# Mutating a minibinder against a Burkholderiales HIT domain-containing protein

The target is a HIT domain-containing protein from Burkholderiales.

Target sequence: MIKSPNCPLCETDGGELVWMGDRARLILVEHDRFPGFCRIVWNDHVAELSDLDEGDQAWLMRLVARVERVVREVMTPDKVNLAAFGNMVPHLHWHIIPRYRWDTHFPEAIWAAPQRAADAVRVRELASRLPALRTALALVEAGDA

Starting binder: DEDDEIDEAYYMVALRVLKRFKKEDSPDAKQLKKFAEDLIKAYKKGDKEGVAEYFSKLAKLISDLNSQ

Predicted complex (target, then binder):
Amino acid sequence: MIKSPNCPLCETDGGELVWMGDRARLILVEHDRFPGFCRIVWNDHVAELSDLDEGDQAWLMRLVARVERVVREVMTPDKVNLAAFGNMVPHLHWHIIPRYRWDTHFPEAIWAAPQRAADAVRVRELASRLPALRTALALVEAGDA
Amino acid sequence: DEDDEIDEAYYMVALRVLKRFKKEDSPDAKQLKKFAEDLIKAYKKGDKEGVAEYFSKLAKLISDLNSQ
């Protein structure tokens, strides 16, 4: 396993660990406004998707799509946002974020300025699905384990 | 109906378990499928307490297997 000193994704799981595979892990992000926010974190310290060989690139993107499908089925979002930034933590990870037209930021990214107040009732209803989401995500096959 | 989405999410987990373990016959796989079947029966009866009970057992067993 390749690690880099002072990288928080090398030193910790990066959130609530749902699933640990040989190459990547799946994290639930605790977020008070975006229940169902997940990350797929590459286990080795690799900065960019294209640093992986082509087989690993394809495998990772298939895993992203499988996780997105589960998020869509359980959380019933209006859209899913997929992003790999890495400006703060240059360790390859994908954000998978269920989005709703009523959320605080729609149509903007969750890192932009909020567009409206939180709808606490709807957020609470979504949060009640998190046990189902966690369990469904735990069943996602990594593929060629 | 607001409650249908919450109950349906747990029913969908049971369906995923049955699909995932369809070809597996280990004692744990058999137990998971039994919990999933019981959850589905509870869901179809509108038995919210039964859904919660069987989901809890199913989730715990999955968690225990992933810890191995």

All structures and outcomes here are computed predictions, and none has been measured in the lab.

## Step 1: Y10N+N66V

Y10, in the binder's first helix, lies against the target's P131 and A132 and hydrogen-bonds to the backbone of its S128. N66, in the third helix, only grazes target residues V18 and A138.

Computed binding goes down, so the starting design remains the parent, the best design so far. N10 hardly reaches A132, and V66 makes only glancing contacts. Losing the ring probably leaves the target's helix less well covered.

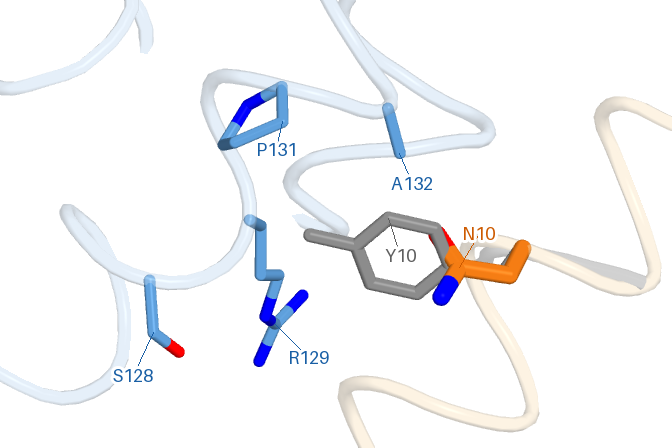
Y10N beside S128, P131 and A132, with the old side chain gray, the new one orange and the target's residues blue. The close-ups each come from a single predicted structure, whose polar contacts are dashed; only those that persist from model to model count as bonds in the text.

## Step 2: E2I+Y10F

The binder's E2 sits near the target's like-charged E125. Y10 again starts against S128, P131 and A132.

The variant ranks about level with the parent, which stays. I2 rests against E125, while F10 keeps A132 but loses P131 and the hydrogen bond. The hydroxyl may be dispensable, or relieving the charge repulsion may offset its loss.

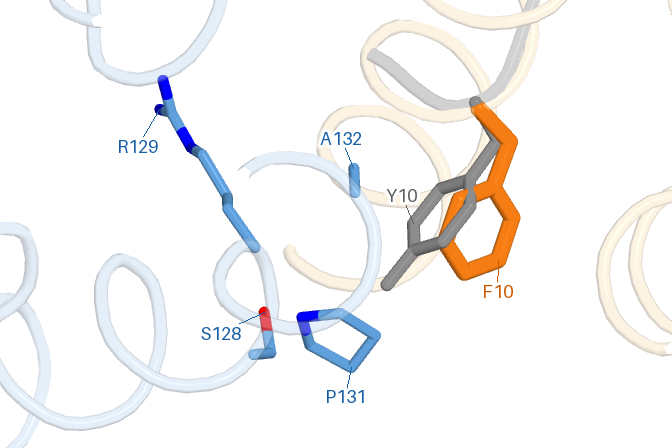
Y10F with target residues S128, P131 and A132.

## Step 3: Y10V+N66I

Branched hydrophobic residues replace the ring over P131 and A132 and the amide near V18 and A138.

This is predicted to impair binding and is dropped. V10 only brushes A132, and I66 gets no more purchase than asparagine. Hydrophobicity without reach seems insufficient at position 10.

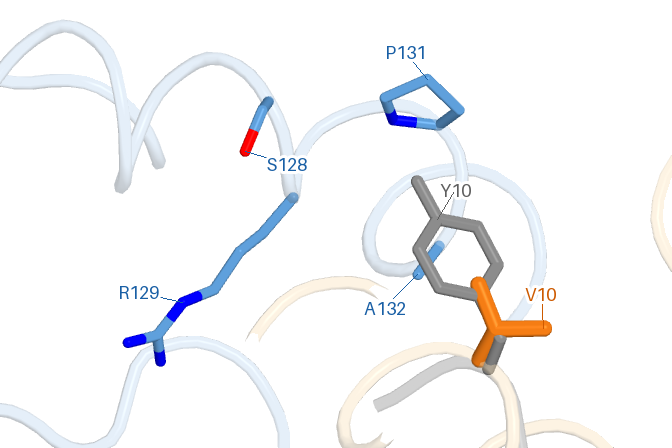
Y10V with target residues S128, P131 and A132.

## Step 4: E5Y+F55L

The binder's E5 forms a salt bridge with the target's R129. F55, in the third helix, covers P131, A132 and T135.

The pair is predicted to be harmless but no advance, so the parent stands. Y5 finds no lasting partner, and the binder's R20 loses its salt bridge to E141. L55 retains phenylalanine's contacts, suggesting that this patch accepts a nonpolar side chain without a ring.

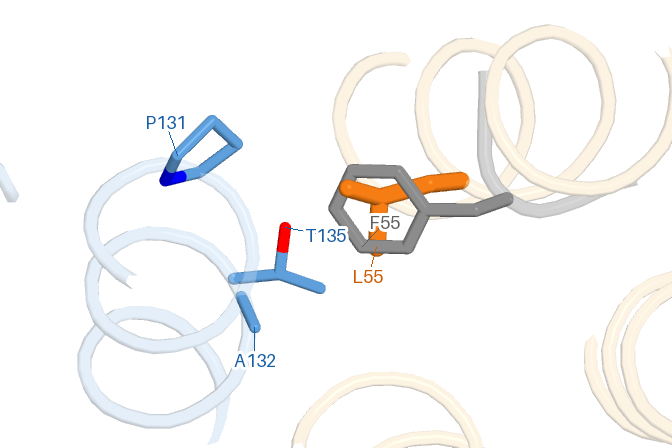
F55L with target residues P131, A132 and T135.

## Step 5: Y10V+I62M

Y10 covers P131 and A132, while the binder's I62, in the third helix, leans on the target's L139.

The variant ranks lower and is set aside. M62 spreads across T135, A138 and L139, but V10 again falls short. The missing ring, shared with step 3, is the likelier culprit.

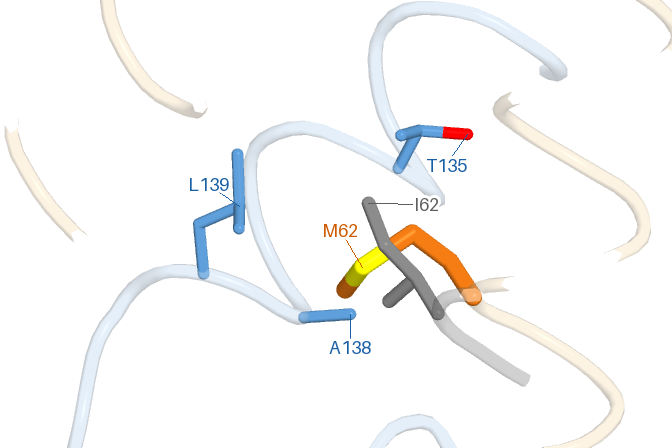
I62M with target residues T135, A138 and L139.

## Step 6: Y10R+R16D

Alongside Y10 and its contacts with P131 and A132, this changes the binder's R16, which forms a salt bridge with the target's E73.

Computed binding drops sharply, and the parent is kept. The binder can no longer be placed reliably. Aspartate could repel E73, and arginine would bring charge to a nonpolar patch; either might be responsible.

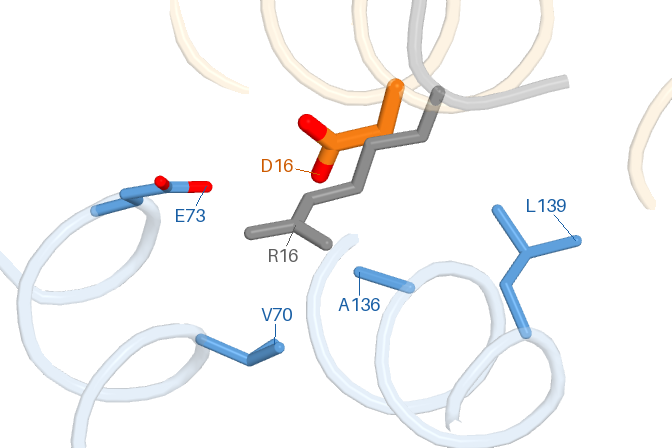
R16D with target residues V70, E73, A136 and L139.

## Step 7: A9H+L58K

The binder's A9 lightly touches the target's V74 and A132, and its L58 just reaches T135.

The mutations are expected to hurt badly and are discarded. With no trustworthy docked structure, the reason is a guess: histidine may crowd the interface, or lysine may disturb the packing between the binder's helices.

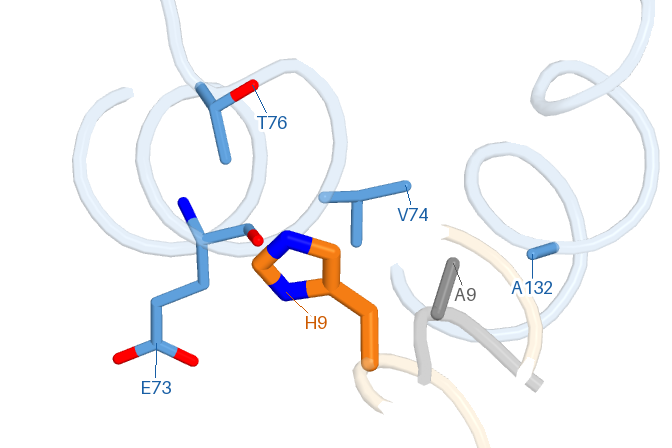
A9H, laid onto the parent's pose, with target residues E73, V74, T76 and A132.

## Step 8: V13E+R16S

The binder's V13 nestles against A132 and T135, and R16 pairs with E73.

This variant ranks far lower and goes no further. Its position on the target is uncertain. Burying a carboxylate where valine sat is probably costly, and serine cannot replace the salt bridge.

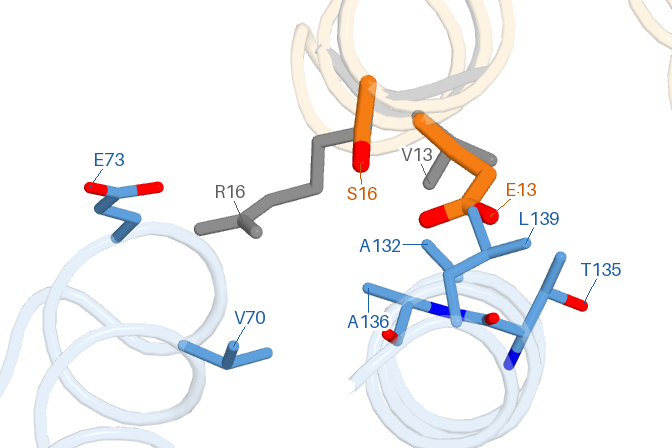
V13E+R16S, laid onto the parent's pose, with target residues E73, A132, T135 and L139.

## Step 9: L58W+N66F

Aromatics replace two marginal contacts in the third helix: L58 near T135, and N66 near V18 and A138.

The pair is predicted to be very harmful, leaving the parent in place. No dependable binding mode emerges. Perhaps the rings do not fit, since light contact need not mean spare room.

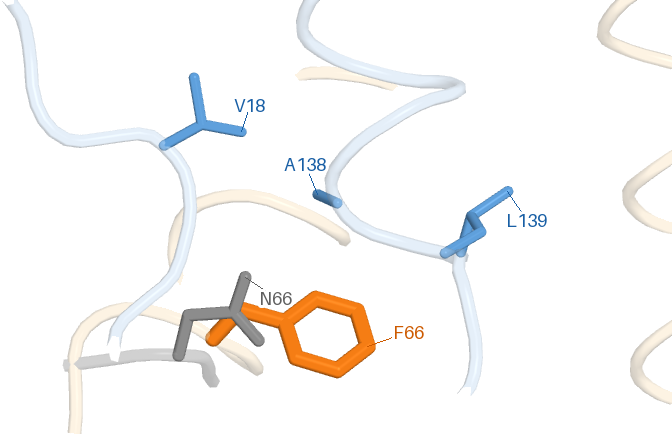
N66F with target residues V18, A138 and L139.

## Step 10: A9G+I62L

A9 skims V74 and A132, while I62 meets L139.

Computed binding falls steeply, and neither mutation is kept. The complex is too uncertain for contacts to explain why. Glycine may loosen the first helix, or leucine's different branching may fit poorly.

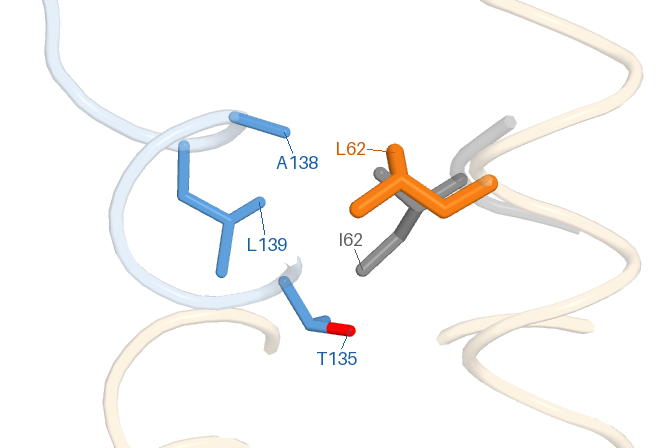
I62L with target residues T135, A138 and L139.

## Step 11: E5Q+V13F

E5 holds the salt bridge to R129, and V13 sits against A132 and T135.

The variant ranks far below the parent and is dropped, again without a reliable placement. Step 4 tolerated losing this salt bridge, so suspicion falls on F13, which may be too bulky.

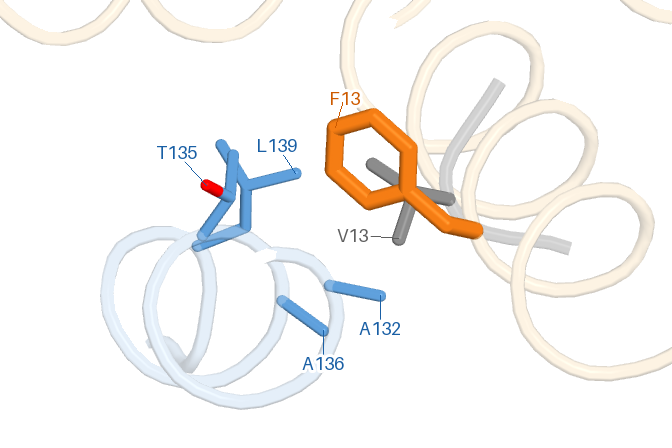
V13F with target residues A132, T135, A136 and L139.

## Step 12: E2V+E8R

E2 lies near the like-charged E125. The binder's E8, also in the first helix, has no stable target contact.

Computed binding goes up substantially, and this becomes the parent. V2 rests against E125, and R8 hydrogen-bonds to the backbone of E73 and V74, despite the positive R129 nearby. The binder's I6 now meets S128 and its M12 meets E73, while Y10 loses its hydrogen bond. Arginine's reach to backbone carbonyls and the relieved repulsion could both contribute.

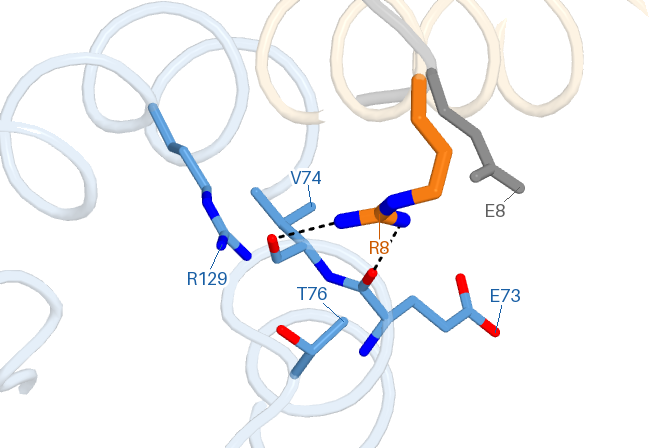
E8R with target residues E73, V74, T76 and R129.

## Step 13: I6V+I62T

In this parent, I6 touches S128 and I62 touches L139.

The pair is predicted to improve binding and is carried forward. V6 keeps S128, T62 contacts both T135 and L139, and the binder's N66 gains a hydrogen bond to the backbone of A138. Smaller side chains may let the helices settle closer, though neither mutation is tested alone.

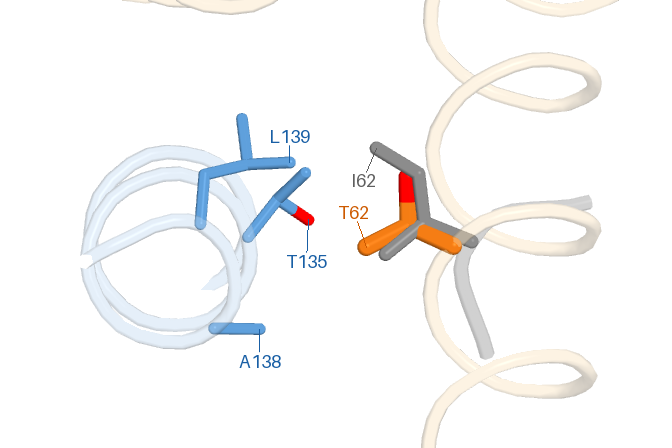
I62T with target residues T135, A138 and L139.

## Step 14: E5D+R16I

E5 now lies against E125 and R129, forming a salt bridge with the latter. R16 touches V70 and pairs with E73.

Computed binding is essentially unchanged, so the parent stays. D5 loses R129 and sits by the like-charged E125, I16 only skims E73, A136 and L139, and the binder's A9 gains contact with R129. Apparently neither salt bridge is essential here, so losing R16's may not explain steps 6 and 8.

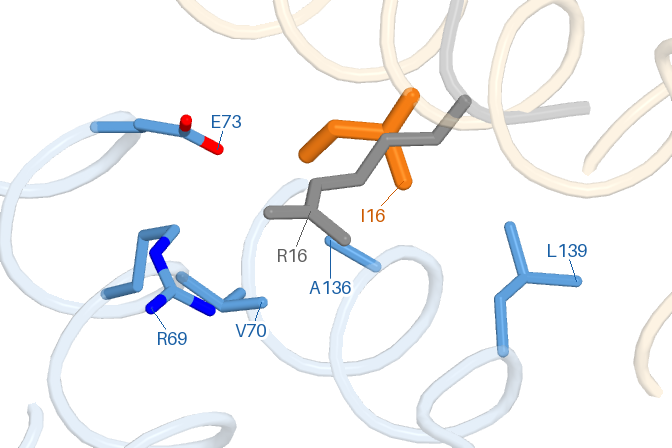
R16I with target residues V70, E73, A136 and L139.

## Step 15: M12I+V17A

In the first helix, M12 rests against the target's E73 and V17 against its L139.

The variant ranks higher and takes over as parent. I12 keeps E73, while A17 almost lets go of L139. Elsewhere, the binder's V13 gains A136, R20 gains L139 and A59 gains T135. Trimming side chains may again allow a closer fit.

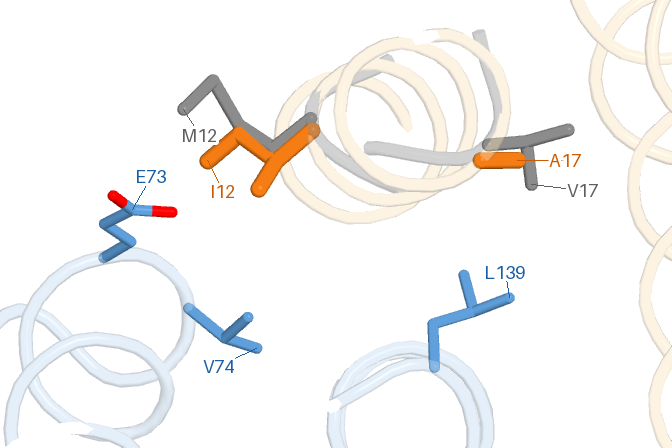
M12I+V17A with target residues E73, V74 and L139.

## Step 16: F55Y+N66H

F55 covers P131, A132 and T135, and N66 hydrogen-bonds to the backbone of A138.

The change is expected to hurt and is not kept. Y55 hydrogen-bonds to T135 and the P131 backbone, and H66 keeps the bond to A138. However, Y55 makes less nonpolar contact, and I12 and A59 lose their partners. The new bonds may not repay that looser packing.

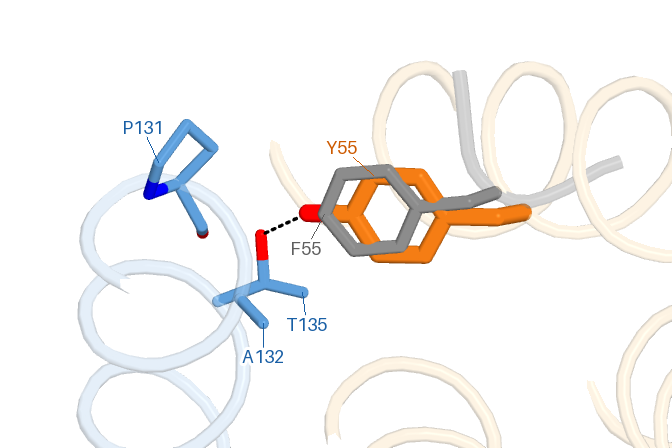
F55Y with target residues P131, A132 and T135.

## What this target wants

The best design comes from step 15 and carries E2V+I6V+E8R+M12I+V17A+I62T. It ranks far above the start, with a confidently predicted interface.

Final binder: DVDDEVDRAYYIVALRALKRFKKEDSPDAKQLKKFAEDLIKAYKKGDKEGVAEYFSKLAKLTSDLNSQ

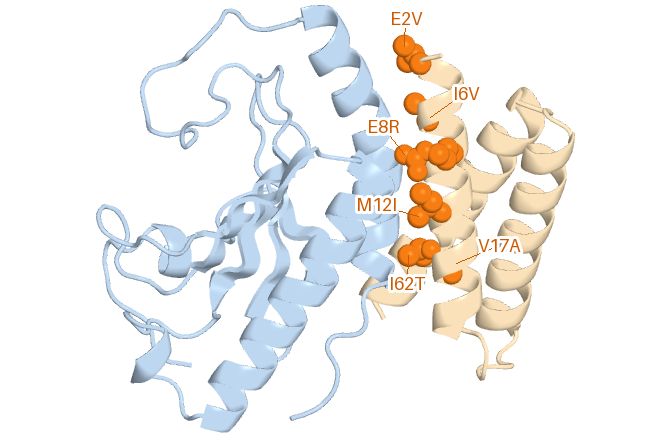
The final complex, with the target pale blue, the binder pale orange and the side chains that differ from the start as orange spheres.

The predictions favor covering the target's P131, A132, T135, A136 and L139 with the binder's first and third helices. That means an aromatic ring at binder position 10, a compact hydrophobe at 13, and phenylalanine or perhaps leucine at 55. Smaller or branched residues are favored around them: V2, V6, I12, A17 and T62.

At the edges, the predictions favor a long hydrogen-bond donor, R8, reaching the target's E73 backbone, with N66 bonding to the backbone of A138. The salt bridges from binder E5 to R129 and R16 to E73 appear negotiable.

They argue against losing the ring at 10, adding charge or bulk at 13, putting aspartate or serine at 16, and replacing A9 or L58. Because every mutation comes with a partner, these preferences remain inferences.